The target was a DUF1488 domain-containing protein from the Sinorhizobium/Ensifer group, possibly one domain of the full protein. Its site comprised exposed strands, a neighboring helix and nearby loops, which an 84-residue minibinder approached mainly with its first helix and first strand.

Target sequence: MTKKLDWIVSAAVRYHGVTFSVPRPGRHDEILRPLYQLNAAAAVNGEEGFLTRTGHFLDRREAKRLAVEAGQFRKSARPETDELYTEDLW

Starting binder: MSEEELEEEAERISREILRVMRSLLEKKGDKPVIVIAEEDEDMSDLMELLYRRLPAILSGAPGIKFVAERDPEENRITITVRAA

Backbone model:
């Protein structure tokens, strides 16, 4: 039986139970800027996170753990934290 | 929430989704935009309305192509959108 493998594929913002995403090498501001222009409260209240290959939304902490486990995490100039940022991936 | 209120909310959410997708497509050219509707609570009625309403709205939107996929095991609808 083939086990489903999972990894980070997109930057994502979840708002009112709906997730918007842009695939790599996309960044969260590519979603947040048009969201802010249409509804500033939606941009402020949106959850920033990531989508996985299997379509799961993960917040930055969950996504950091998956990215490390999947070998996607790359050291960057950003201070290391328990939260994943797109700079850590692409 | 009444049936009427659910219908109004689904329509409002669908129109907001369309506007965001158009803005993303305009700025990204032919880069795909993925919209996923998930729920962590009892909003089965709203999800059914979104599943019906959002594709209908997207079908009428010029310059957009989309694919809608439903995953009942994950209680999820995935809509992949790109510029036509």
């Amino acid at each position: 039986m083939t086990k489903k493998l999972d990894w980070i594929v997109s930057a994502a913002v979840r708002y009112h139970g709906v997730t918007f995403s842009v695939p790599r090498p996309g960044r969260h501001d590519e979603i947040l800027r048009p969201l802010y222009q249409l509804n500033a409260a939606a941009a402020v209240n949106g959850e920033e996170g990531f989508l996985t290959r299997t379509g799961h939304f993960l917040d930055r902490r969950e996504a950091k753990r998956l990215a490390v486990e999947a070998g996607q995490f790359r050291k960057s100039a950003r201070p290391e934290t328990d939260e994943l940022y797109t700079e850590d991936l692409w | 929430m009444s049936e009427e209120e659910l219908e109004e909310e689904a329509e409002r959410i669908s129109r907001e989704i369309l506007r965001v997708m158009r803005s993303l497509l305009e700025k990204k050219g032919d880069k795909p935009v993925i919209v996923i509707a998930e729920e962590d609570e009892d909003m089965s009625d709203l999800m059914e309305l979104l599943y019906r309403r959002l594709p209908a709205i997207l079908s009428g939107a010029p310059g957009i192509k989309f694919v809608a996929e439903r995953d009942p095991e994950e209680n999820r609808i995935t809509i992949t959108v790109r510029a036509a």

No assay stood behind anything here: the structures were computed, and a prediction of the interface decided each outcome. Every step was made on the incumbent, the best design so far, and compared with it.

The first step changed L to R at position 24, I to L at position 34 and E to R at position 38. The binder's helix residue L24 had rested on target V22, while I34 and E38 in its first strand had paired through their backbones with target S21 and G17. The combination was predicted to weaken binding greatly, and no reliable pose emerged. A charge on a greasy contact may have been costly, though the mutations could not be separated.

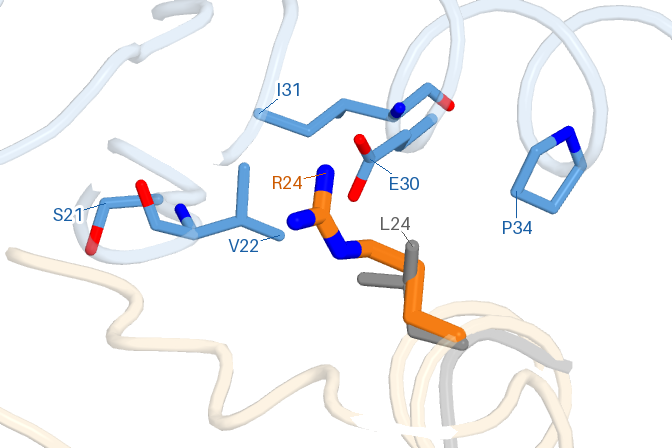
L to R at position 24, laid onto the earlier pose near target V22, E30 and I31, with the old side chain gray, the new one orange and target residues blue. Here and below, any dashes link polar atoms that lie close in one sampled model; the text follows the consensus of the predictions, so the two can differ.

Next came R to W at position 12, A to N at position 37 and R to Y at position 76. The binder's R12 had no lasting contact, A37 grazed target G17 and V18, and R76, in the third strand, brushed target T54, G55 and H56. Predicted affinity was lower, and the placement became uncertain. Such light contacts did not explain the loss.

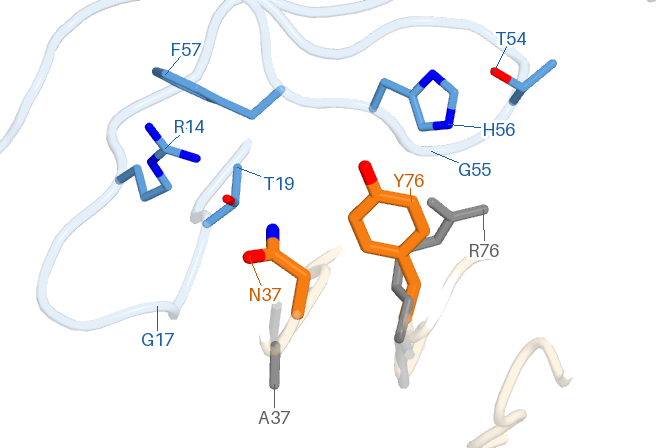
R to Y at position 76 and A to N at position 37, with target G17, T19, G55 and H56.

Step three changed I to M at position 17, a helix residue lying against target V18 and F20. Predicted binding was essentially unchanged. Methionine kept both contacts, suggesting that this patch could accept a flexible hydrophobic side chain as well as a branched one.

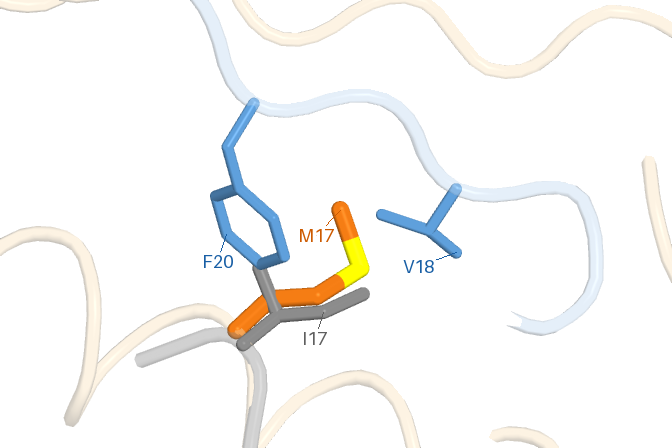
I to M at position 17, beside target V18 and F20.

Step four changed A to I at position 68, in the second strand, where alanine had no steady target contact. This was predicted to boost binding greatly, and it became the incumbent. Isoleucine stayed off the target too, but binder E16 now packed against and hydrogen-bonded to target N39, and binder V33 paired its backbone with target S21. Isoleucine suits strands, so it may have steadied the binder's fold and helped indirectly.

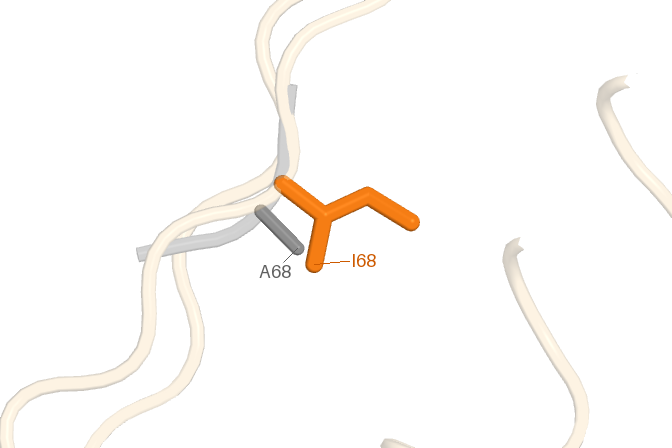
A to I at position 68, with no target residue close enough to draw.

Then came I to L at position 17, V to Q at position 20, I to T at position 34 and E to R at position 74. The binder's I17 and I34 had both touched target F20, its helix residue V20 had nestled among target F20, L35 and L38, and its loop residue E74 had skimmed target H56. The calculation strongly disfavored the set and found no dependable pose. A long polar glutamine in that hydrophobic cluster was one plausible cause.

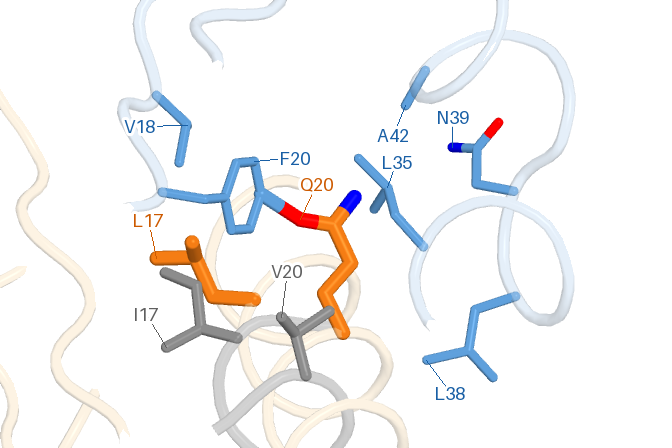
V to Q at position 20 and I to L at position 17, near target V18, F20, L35 and L38.

Step six changed K to I at position 27, I to K at position 36 and E to F at position 39. The binder's helix residue K27 had sat near the like-charged target R33. On its first strand, I36 had grazed target G17 and V18, and E39 had touched target H16 and G17, hydrogen-bonding to the glycine backbone. Predicted affinity was far lower, with no settled pose. Lysine may have been ill suited to the nonpolar surface around target L51.

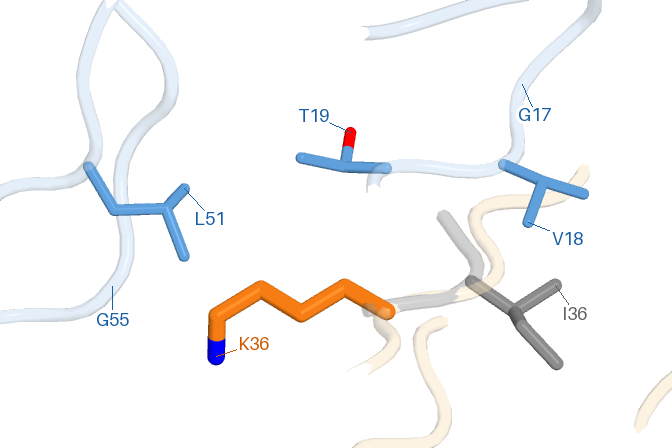
I to K at position 36, near target T19, L51 and G55.

Step seven changed only E to R at position 39, the binder residue against target H16 and G17. Predicted affinity held level, and the incumbent stayed. Arginine hydrogen-bonded to the backbone of target H16 instead, while contacts shifted along the binder's helix and strand. With backbone as the partner, either charge apparently served.

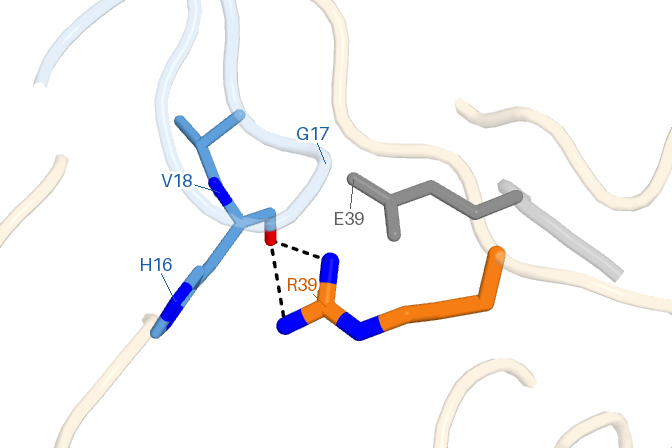
E to R at position 39, beside target H16, G17 and V18.

Another single mutation, R to I at position 19, replaced a helix residue leaning on target L38. The calculation was indifferent. Isoleucine kept that contact amid small rearrangements nearby, so arginine had probably been contributing its hydrocarbon stem more than its charge.

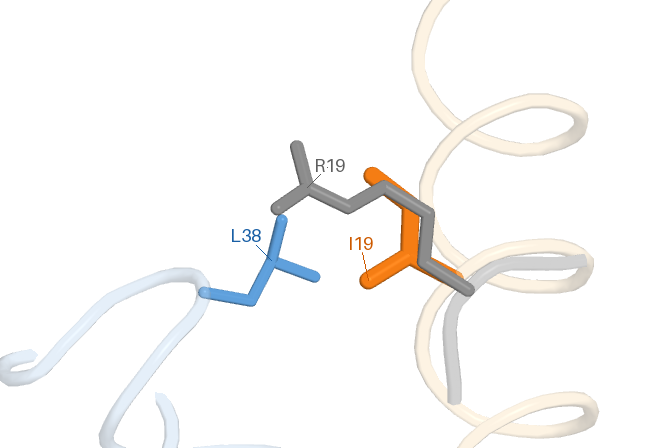
R to I at position 19, beside target L38.

Step nine changed V to S at position 20, K to E at position 27 and E to M at position 39. These binder residues had faced, respectively, the target's F20, L35 and L38 cluster, its R33, and its H16 and G17. The trio was predicted to diminish binding sharply, and the model could not place the binder reliably. Serine may have offered the cluster too little nonpolar surface, outweighing any benefit of an acid near target R33.

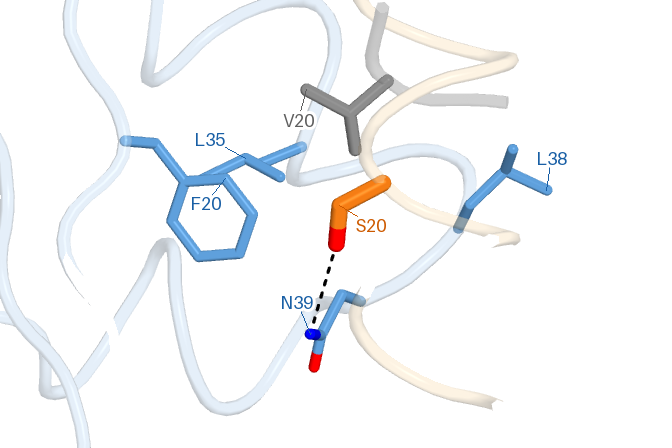
V to S at position 20, near target F20, L35, L38 and N39.

Step ten changed E to Q at position 16, K to M at position 28, I to L at position 36 and A to V at position 37. In the binder's helix, E16 had bonded to target N39 and K28 had no steady partner. In its strand, I36 had brushed target G17 and V18, and A37 had paired with the G17 backbone. The set was computed to be favorable and became the incumbent.

Binder Q16 still touched target N39 and bonded to the L38 backbone, while M28 settled on target V22 and P23. Binder L36 paired with target T19 and packed against T19 and L51, though V37 now only skimmed G17. Added hydrophobic packing and a better-seated strand probably helped, but no mutation could claim the gain alone.

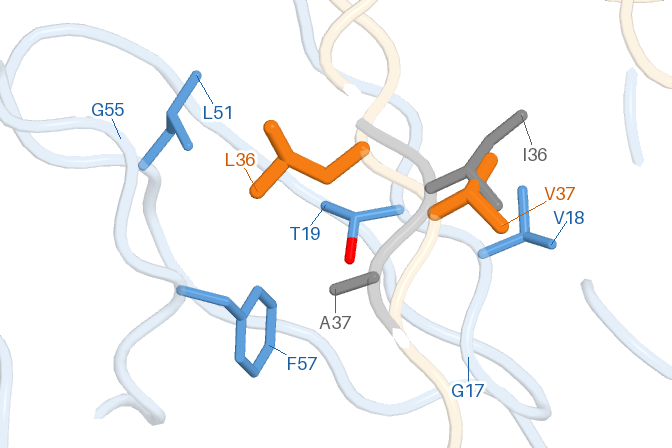
I to L at position 36 and A to V at position 37, with target G17, V18, T19 and L51.

The following step changed R to L at position 19, K to Q at position 31, V to L at position 35 and R to N at position 76. Binder R19 had rested on target L38, and binder V35 on target F20. The binder's loop residue K31 had touched target P23 and bonded to the R24 backbone, and its R76 had bonded to the target G55 backbone. This was computed to be highly unfavorable.

The packing survived, and binder N76 bonded to the backbones of target T54 and G55. However, hydrogen bonds vanished from binder positions 16 and 31, as did the pairing of binder E38 with target G17. The strand may have loosened, although the contacts hardly explained so large a drop.

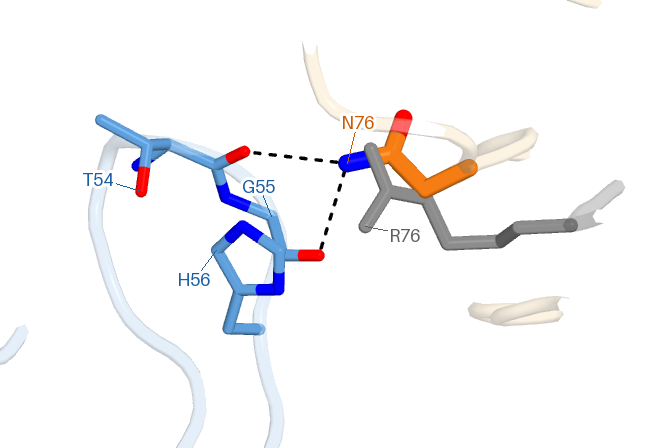
R to N at position 76, beside target T54, G55 and H56.

Step twelve changed I to Y at position 17, V to N at position 37 and R to N at position 76. The old residues had respectively packed against target V18, grazed target G17 and bonded to the target G55 backbone. Predicted affinity was much lower, and no trustworthy pose remained. Tyrosine may have crowded a patch that accepted isoleucine and methionine, or asparagine may have unsettled the strand.

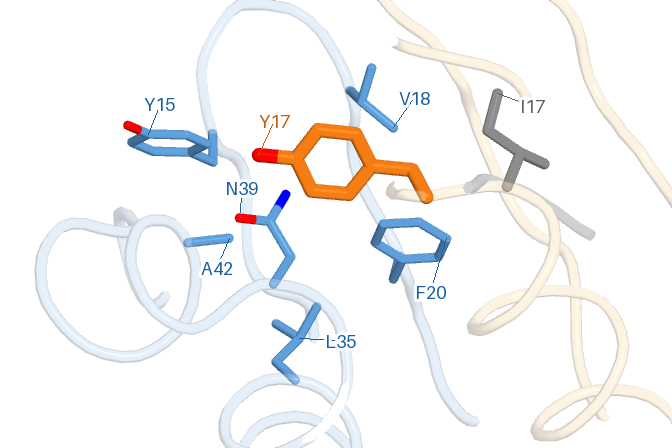
I to Y at position 17, laid onto the earlier pose near target V18, F20 and L35.

Step thirteen changed K to R at position 27, the binder's positive charge beside target R33. Predicted binding stayed about the same. Arginine preserved the like-charge encounter, so presumably little had changed electrostatically.

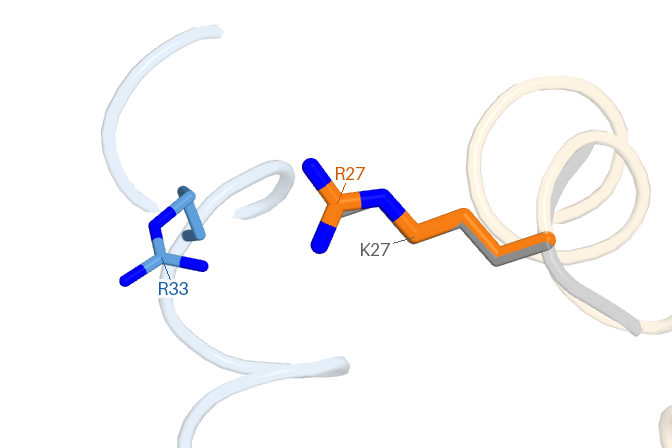
K to R at position 27, beside target R33.

Then came E to R at position 3, M to I at position 21 and L to I at position 36. In the binder's helix, E3 had no lasting contact and M21 just reached target F20. Binder L36 had paired with target T19 and packed on T19 and L51. The calculation had no real preference. The new helix residues stayed clear of the target and isoleucine reproduced leucine's contacts, suggesting that either aliphatic shape fitted.

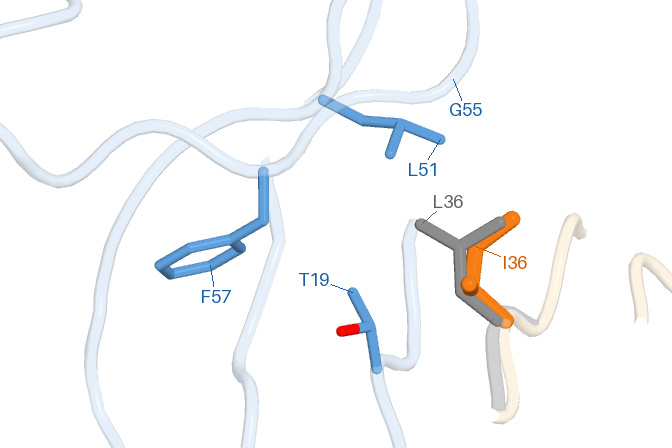
L to I at position 36, near target T19, L51, G55 and F57.

Step fifteen changed V to T at position 20, I to T at position 34 and E to R at position 39. Binder V20 had touched target F20, L35 and L38, binder I34 had paired with target S21 and packed on L51, and binder E39 by now had no steady partner. Together they were predicted to strengthen binding and were carried forward.

Binder T20 retained only target F20, T34 kept its predecessor's contacts, and R39 bonded to the target H16 backbone. A few contacts from binder positions 16, 28 and 31 lapsed. Threonine, branched like valine and isoleucine, probably preserved the fit, but the source of the gain was unclear, since the arginine had earlier been neutral alone.

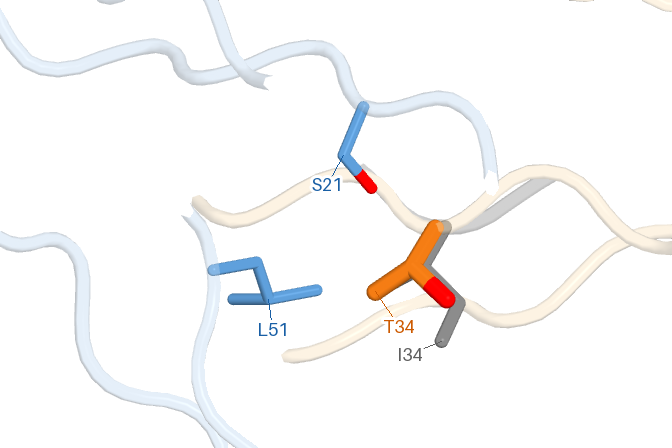
I to T at position 34, beside target S21 and L51.

Step sixteen changed R to V at position 76, where arginine had hydrogen-bonded to target H56 and the G55 backbone. Predicted affinity scarcely moved, and the incumbent stood. Valine lost touch with the target, while binder E38 gained a salt bridge to target R14. The arginine's bonds were apparently dispensable or compensated.

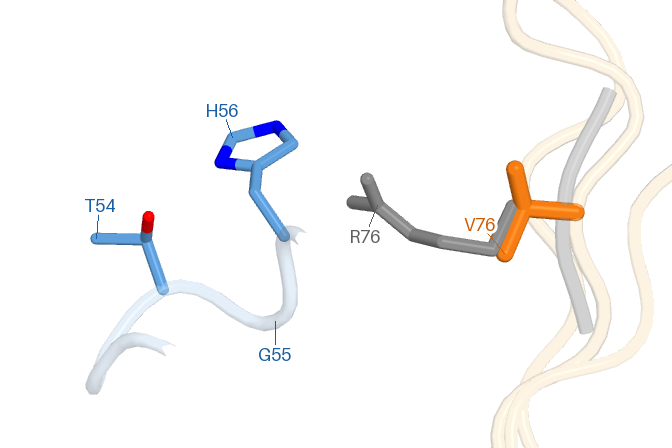
R to V at position 76, near target T54, G55 and H56.

Next were T to E at position 20, R to L at position 39, E to M at position 41 and R to K at position 76. Binder T20 had rested on target F20, and the binder's loop residue E41 had no regular contact. Its R39 had bonded to target H16, and its R76 to target G55 and H56. The calculation disfavored the combination.

Binder E20 reached target F20, L35 and L38 and bonded to N39, and binder E38 again bridged to target R14. Neither L39 nor M41 of the binder engaged, and its K76 kept only the bond to target G55. Placing a charge among hydrophobic residues may have cost more than the new contacts repaid.

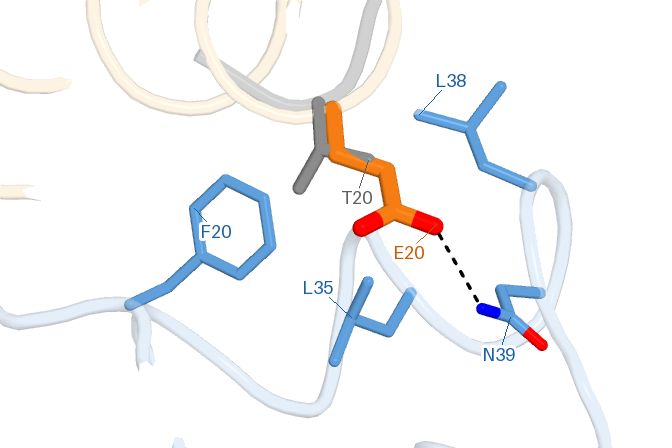
T to E at position 20, with target F20, L35, L38 and N39.

Step eighteen changed S to R at position 59, in the second helix and out of steady contact. Predicted binding was little altered. Arginine found no target partner either, and was probably just tolerated.

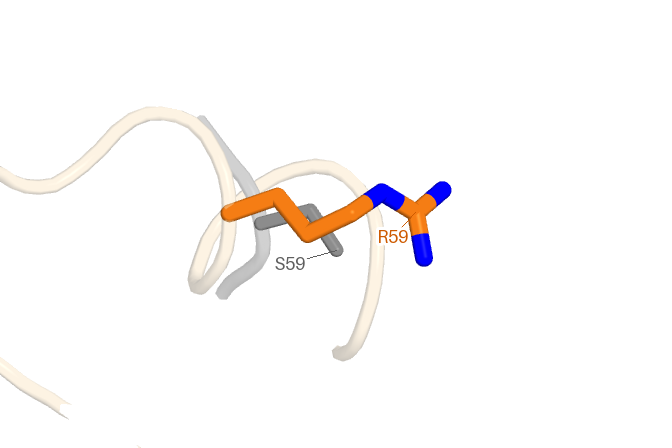
S to R at position 59, with no target residue close enough to draw.

Step nineteen changed K to L at position 31, the loop residue lying against target P23. The mutation was computed to be neutral. Leucine kept the contact, suggesting that the proline needed only a hydrocarbon surface.

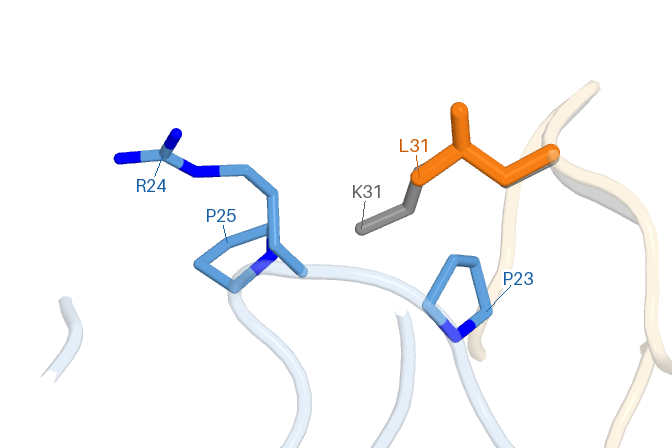
K to L at position 31, beside target P23, R24 and P25.

The best design overall was therefore that of step fifteen, which also carried the mutations of steps four and ten. Its modelled interface was confident, and its predicted affinity was far higher than at the start.

Final binder: MSEEELEEEAERISRQILRTMRSLLEKMGDKPVTVLVERDEDMSDLMELLYRRLPAILSGAPGIKFVIERDPEENRITITVRAA

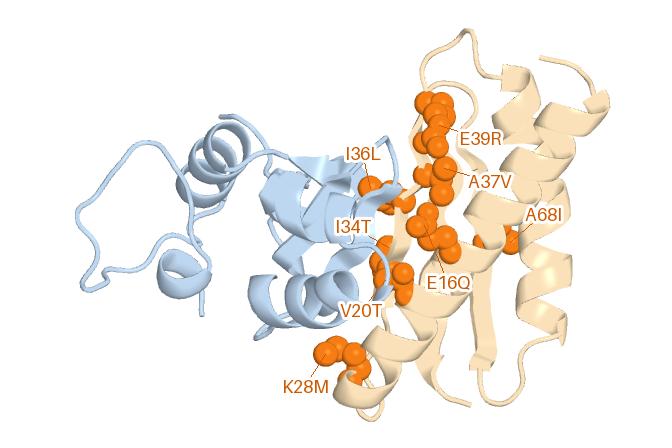
The whole final complex, with the target pale blue, the binder pale orange and side chains that differ from the start as orange spheres.

What the predictions favored against this target was a paired strand flanked by a closely packed helix. Binder positions 34, 36 and 38 paired their backbones with target S21, T19 and G17. Threonine or isoleucine suited 34, and leucine or isoleucine suited 36, both near target L51, with valine at 35 on target F20. On the helix, the preferred residues were isoleucine or methionine at 17, compact branched threonine or valine at 20, leucine at 24 and methionine at 28, together covering target V18, F20, V22 and I31. Isoleucine at 68, away from the target, gave the only large predicted gain traceable to one mutation, while 19, 31, 39 and 76 each tolerated a quite different side chain.

The predictions argued against charges at 20, 24 and 36, glutamine or serine at 20, tyrosine at 17 and asparagine at 37. Each appeared only alongside other mutations, so these remained cautions rather than isolated effects.